The target is SdhE, an FAD assembly factor from an unclassified gammaproteobacterium. Its site is a patch of helix and loop where a tryptophan sits among basic side chains, and the binder is an antibody Fv.

Target sequence: MLVDNISKLRWRCRRGMRELDSVLINFLDNFFVDLNQEEKEMFASLLELPDPDLHSFILGNKLSDNEVLVNLLKLIRSSIKSIN

Starting Fv: VH: QVQLQQPGTELVKPGASVKLSCKASGYTSTRDVIHWVKQRPGQGLEWIGHISPEDGYTNYNEKFKRMATLTVDKSSSTAYMQLSSLTSEDSAVYYCARDSEDLPKSMVYWGQGTSVTVSS VL: EIQMTQTTSSLSASLGDRVTISCRASQDISKYVNWYQQKPDGTVKLLIYYADNLESGVPSRFSGSGSGTDYSLTISNLEQEDIATYFCQQYYSDVFTFGGGTKLEIK

The predicted pose of the binder on its target:
């Protein structure tokens, strides 16, 4: 499964937007392993989004009514502090 | 201004293998992905596959998966492609190319290509 | 695998002309298309990325457009140095594919 291939996920984290890439790769390398399976699959699905949508969720204000996504975004945004 | 250095020509016999090199100079990053592209005489470009130097991740066009093997030596900034069990249909120019951190999945820097001739 | 079709394999035009080279994908590729120029000596250069962004150092007479399955490269005010073969390439999937190329010649 894609969620079992960290190197492929890292390849998909590369979008060419330095801030977005840093957040995604830091989360993948340091926090992804602690996710449950449903959260891991949600992260992989996020990486399939076009860049504007992904940027809006991660760095912008885009909202979701999917509970798994909401919780995952909270974890990703929480991880931003560790990049400093 | 990355420069990619490839040998100009390789002569090989049918059934043999060849290992093509692609040495980078100038500013480079281990996050830059190296791609390999084939072009037969008078034909178009075919993507063979890529390798990520950071973790060795490879991905291949299925057409080339049984004959091409991509490796990288990070200490020498050199990528390699080994082509095995060569036939005359494998006579072509083989390019290496790199993306960049700002333009992933876009081949920004190209080598001049290695002309491989498979002849008996 | 996603197929990229450049129906026109060869195109003749005069200096100063405006030419358009077309590329069609076998599915919607969300603008994940690059355009490359290959000079007669074999030198390859990226011209356009993400369908319509001009790469650094590329003359502004080059432009890209398109969405969905249909994409094009336009060269305005054609110059002698533009004699080349032009390839589109999709990167929507992890397996990249090129169009067959369009060879541009000057009449």

All structures and effects on binding described here are computed, not measured. Binder residues carry H: or L: for the heavy or light chain, target residues have no prefix, and numbering is sequential along each chain. Each variant is built on the template, the best design so far.

## Variant 1

H:E101N replaces a CDR-H3 glutamate that forms a salt bridge with Arg18. The mutation is predicted to be severely damaging. No reliable pose emerges, but the starting interface may depend on that charge pair.

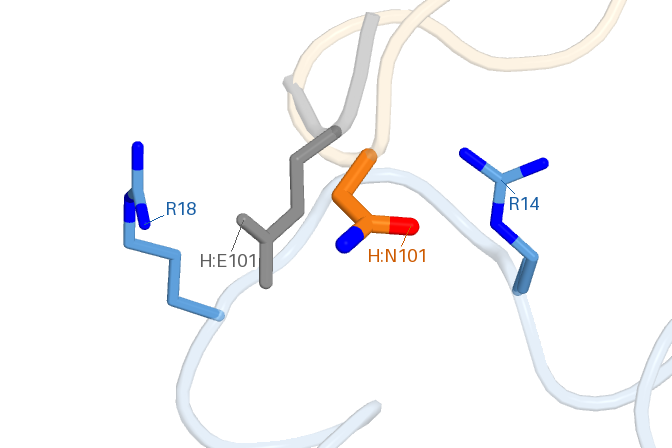
H:E101N laid onto the template's pose, with the old side chain gray, the new one orange, and target residues Arg14 and Arg18 blue. Each close-up shows one of several predicted models, with close polar atoms joined by dashes; only those that persist from model to model count as bonds in the text.

## Variant 2

H:D55E/L:Y32G/L:F96L alters three loops. H:Asp55 bonds to Ser7 and Arg10, L:Tyr32 grazes Pro50 and Asp51, and L:Phe96 rests against Trp11. The variant is predicted to bind far more weakly. Its placement is uncertain, and no single mutation can be blamed.

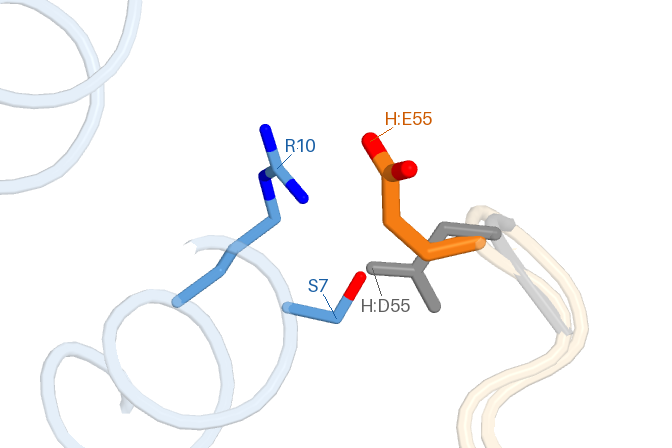
H:D55E beside Ser7 and Arg10, overlaid on the template's pose.

## Variant 3

H:V33Y/L:F96I changes a CDR-H1 valine that brushes Trp11 and Arg14, and the CDR-L3 ring against Trp11. The pair is predicted to be very damaging, with no dependable pose. Crowding by tyrosine or loss of the phenylalanine ring could be responsible.

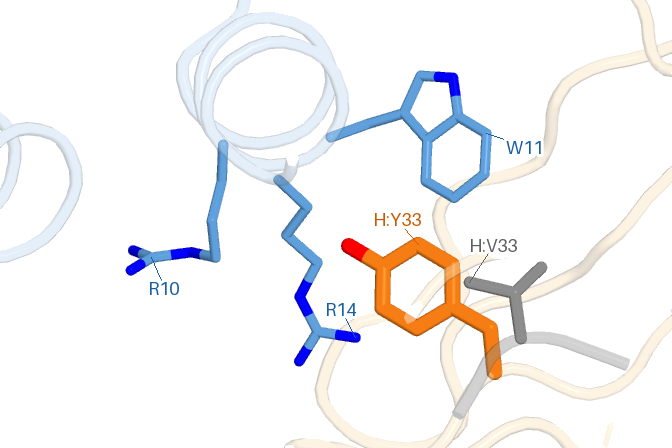
H:V33Y with Arg10, Trp11 and Arg14.

## Variant 4

In H:D32Q/H:Y57T/H:S100Q, only the CDR-H2 tyrosine has steady contacts to lose, lying across Ser7, Lys8 and Trp11. Much weaker binding is predicted, and the pose is unresolved. Threonine probably cannot cover the same surface, though the other mutations may contribute.

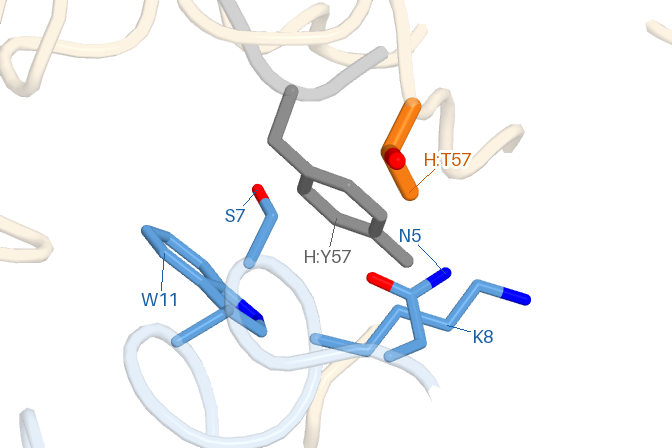
H:Y57T with Asn5, Ser7, Lys8 and Trp11.

## Variant 5

H:P104Y replaces the CDR-H3 proline nestled against Arg14, Arg15 and Gly16. This variant is predicted to bind more weakly. Its contacts are uncertain, but a compact, rigid ring plausibly fits this target loop better than tyrosine.

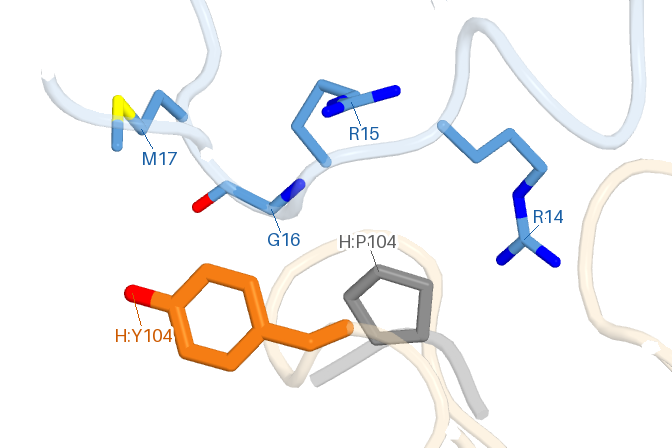
H:P104Y on the template's pose, near Arg14, Arg15 and Gly16.

## Variant 6

H:K105Y exchanges a CDR-H3 lysine lying against Trp11. The change is predicted to be highly damaging and leaves no convincing pose. Lysine can offer an indole both a flexible chain and a cation, which tyrosine may fail to replace.

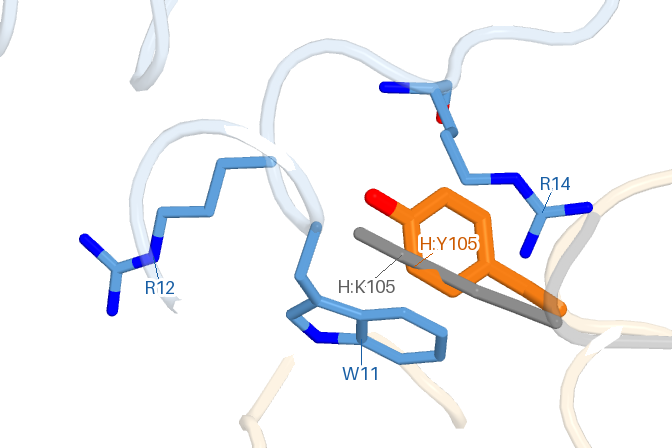
H:K105Y on the template's pose, with Trp11, Arg12 and Arg14.

## Variant 7

L:D94Q neutralizes the CDR-L3 aspartate that pairs with Lys8 and Arg12. It is predicted to be damaging. The new geometry is unclear, but losing those salt bridges is the likely cost.

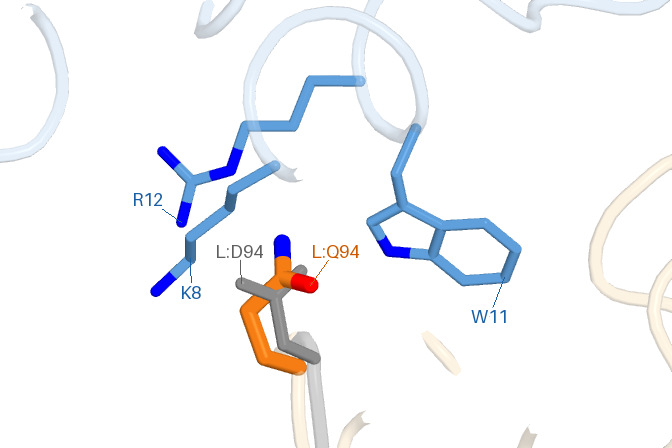
L:D94Q superposed on the template, near Lys8, Trp11 and Arg12.

## Variant 8

H:S52Y enlarges a CDR-H2 serine that just reaches Trp11. The Fv is predicted to bind much more weakly and cannot be placed reliably. There is probably too little room here for a ring.

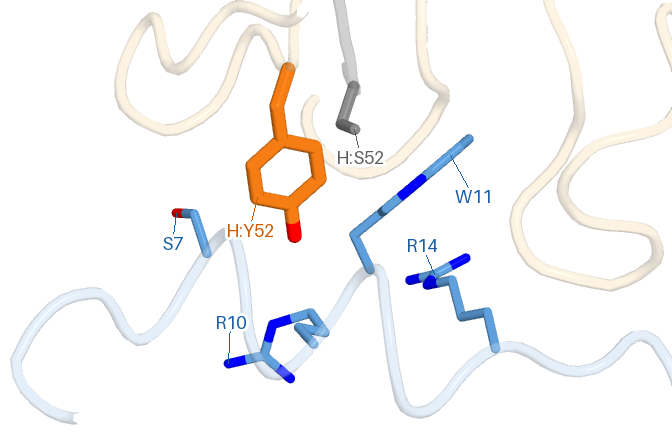
H:S52Y with Ser7, Arg10, Trp11 and Arg14.

## Variant 9

L:D94P returns to the acidic partner of Lys8 and Arg12. Proline is predicted to be severely damaging, again without a settled pose. Like glutamine it removes the charge, and it may also distort CDR-L3.

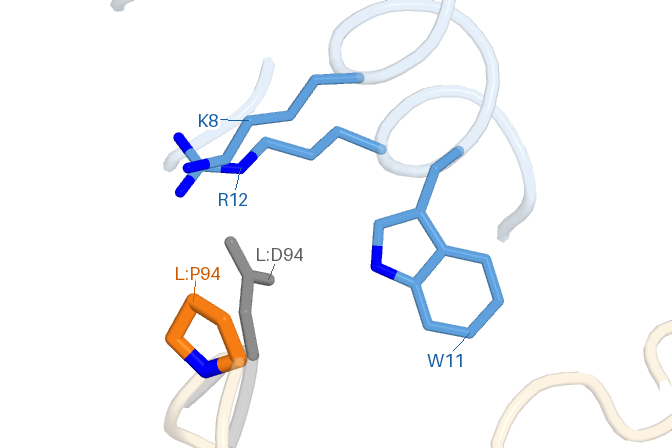
L:D94P superposed on the template, near Lys8, Trp11 and Arg12.

## Variant 10

H:E54W replaces a CDR-H2 glutamate that skims Arg10. It is predicted to be tolerated, with binding about unchanged, and is not kept. The indole lies against Arg10, and L:Asp94 gains a hydrogen bond to Trp11, but these contacts bring no evident benefit.

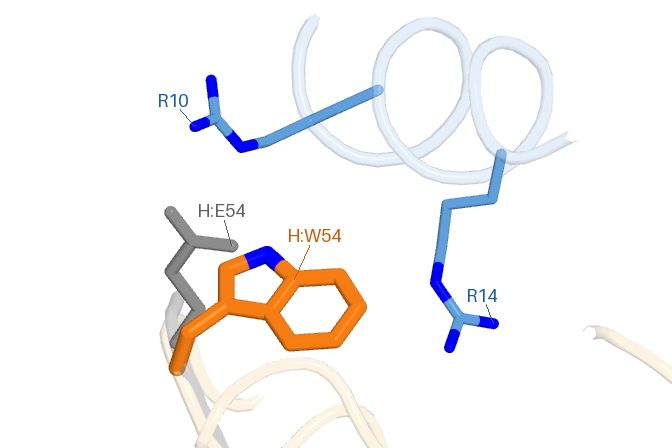
H:E54W with Arg10 and Arg14.

## Variant 11

H:S100G strips a CDR-H3 side chain that has no consistent target contact. The variant is predicted to bind far more weakly and has no trustworthy pose. Contacts do not explain this; glycine may make the loop too flexible.

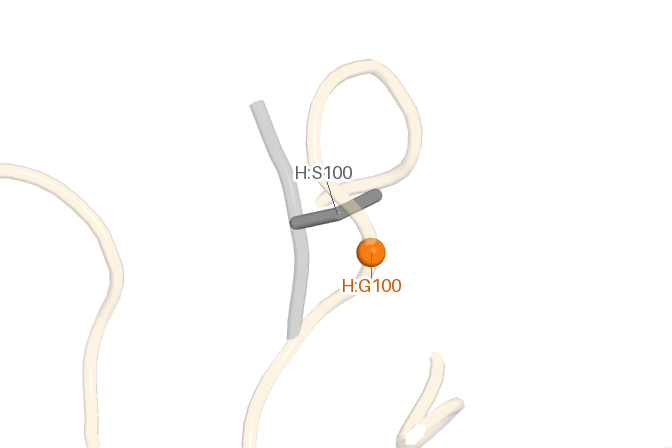
H:S100G on the template's pose, with no target residue close enough to draw.

## Variant 12

H:Y57R/H:D99E/H:P104Y changes the tyrosine over Ser7, Lys8 and Trp11, an aspartate grazing Arg14, and the proline against Arg14 to Gly16. The combination is predicted to be very damaging, and its pose is undefined. H:P104Y, unfavorable alone, probably accounts for part of the loss.

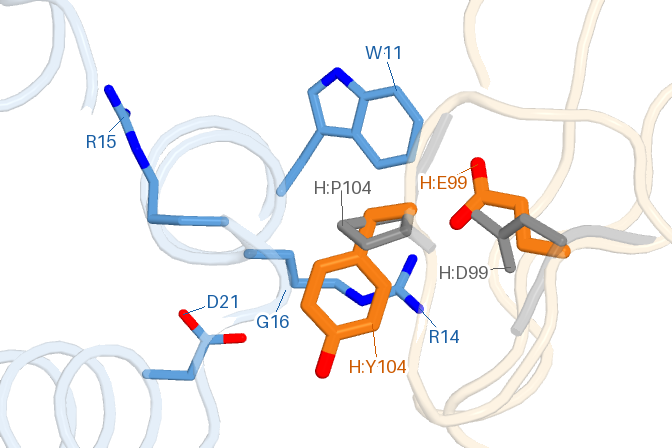
H:D99E/H:P104Y on the template's pose, near Trp11, Arg14, Arg15 and Gly16.

## Variant 13

H:V33A trims the valine that lightly touches Trp11 and Arg14. It is predicted to be advantageous, and this variant becomes the template. Alanine sits against Trp11, suggesting that a smaller side chain lets the indole settle closer. That would also fit the result for the tyrosine-containing variant 3.

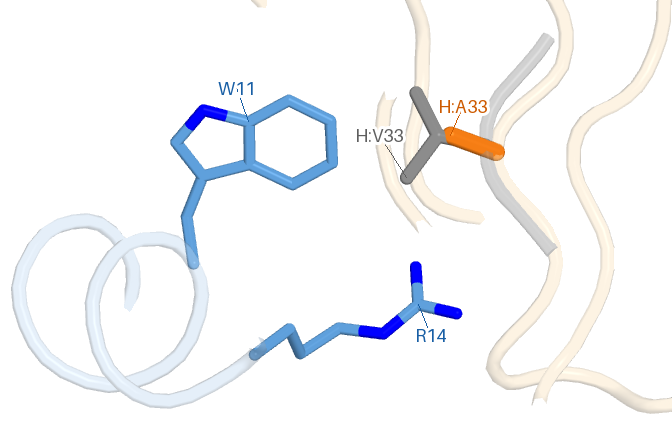
H:V33A with Trp11 and Arg14.

## Variant 14

H:K105R/L:Y32F makes two conservative swaps. In this template, H:Lys105 lies on Trp11 and hydrogen-bonds to its backbone, while L:Tyr32 in CDR-L1 bonds to Arg15 and to both the side chain and backbone of Asp51. Far weaker binding is predicted, with no clear pose. The missing hydroxyl, the bulkier guanidinium or both could be at fault.

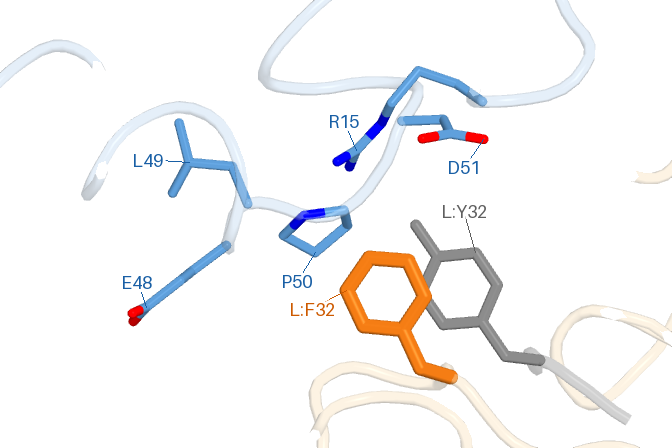
L:Y32F with Arg15, Pro50 and Asp51.

## Variant 15

H:E101N/L:S30Y replaces a glutamate that now grazes Arg14 and a CDR-L1 serine that brushes Pro50. The variant is predicted to bind more tightly and becomes the template. L:Tyr30 and L:Tyr32 both settle against Pro50, while H:Asn101 lightly touches Arg14, Gly16 and Asp21.

Aromatic rings pack well against proline, which may explain the gain, though neither mutation is isolated here. Unlike in variant 1, H:Glu101 has no salt bridge to Arg18 to lose, so replacing it probably costs less.

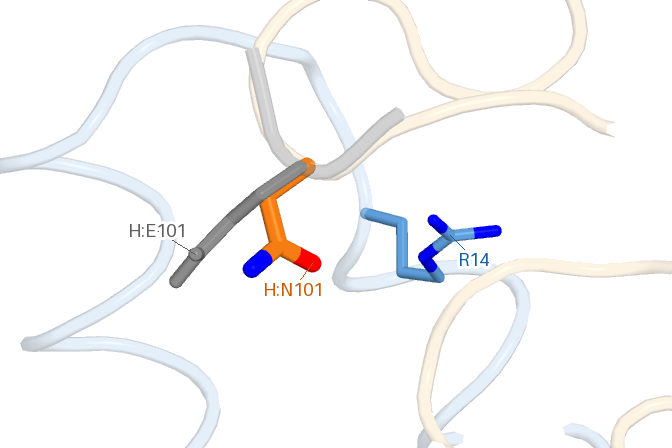
H:E101N beside Arg14.

## Variant 16

H:I34V/H:S100N/H:L103K changes one CDR-H1 and two CDR-H3 residues. Only H:Ser100 contacts the target steadily, now through a backbone hydrogen bond to Arg14. The set is predicted to be advantageous and is carried forward. H:Asn100 keeps that bond, the other two still make no lasting contact, and L:Tyr32 loses its bond to Arg15. The contacts leave the gain unexplained; loop shape may be involved.

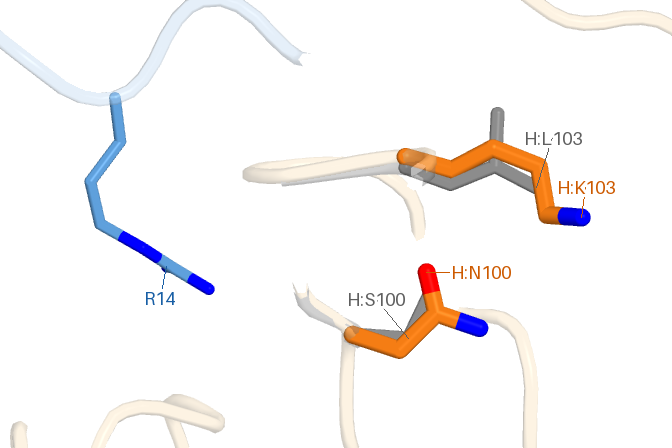
H:S100N/H:L103K with Arg14.

## The resulting design

Variant 16 is the best overall: VH: QVQLQQPGTELVKPGASVKLSCKASGYTSTRDAVHWVKQRPGQGLEWIGHISPEDGYTNYNEKFKRMATLTVDKSSSTAYMQLSSLTSEDSAVYYCARDNNDKPKSMVYWGQGTSVTVSS VL: EIQMTQTTSSLSASLGDRVTISCRASQDIYKYVNWYQQKPDGTVKLLIYYADNLESGVPSRFSGSGSGTDYSLTISNLEQEDIATYFCQQYYSDVFTFGGGTKLEIK

It carries H:V33A/H:I34V/H:S100N/H:E101N/H:L103K/L:S30Y and is predicted to bind far more tightly than the starting Fv, with a confidently modelled interface.

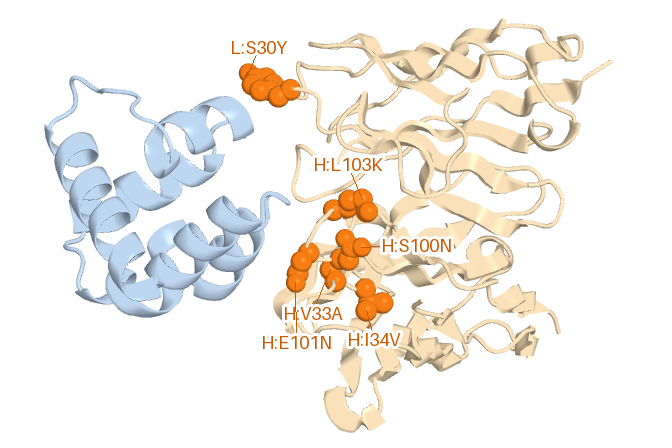
The final complex, with the target pale blue, the binder pale orange, and side chains that differ from the start as orange spheres.

## What SdhE wants from a binder

The predictions favor a close-fitting pocket for Trp11, with a small residue at H:Ala33, rings at H:His50 and H:Tyr57, and the long chain of H:Lys105. Around it, acids meet the target's basic groups: L:Asp94 pairs with Lys8 and Arg12, H:Asp55 with Arg10, H:Asp99 with Arg14, and H:Asp102 with Arg18. Of these acids, only L:Asp94 is tested alone.

Along the target's loops, the models favor compact H:Pro104 against Arg14 to Gly16, backbone hydrogen bonds from H:Arg31 and H:Asn100 to Arg14, and the rings of L:Tyr30 and L:Tyr32 on Pro50, with the latter also bonding to Asp51.

They argue against tyrosine in place of H:Ser52, H:Pro104 or H:Lys105, against neutralizing L:Asp94, and against glycine at H:100. Bulk at H:33 is also suspect. These preferences can depend on context: H:E101N is predicted to be severely damaging in the starting Fv, yet belongs to the best design.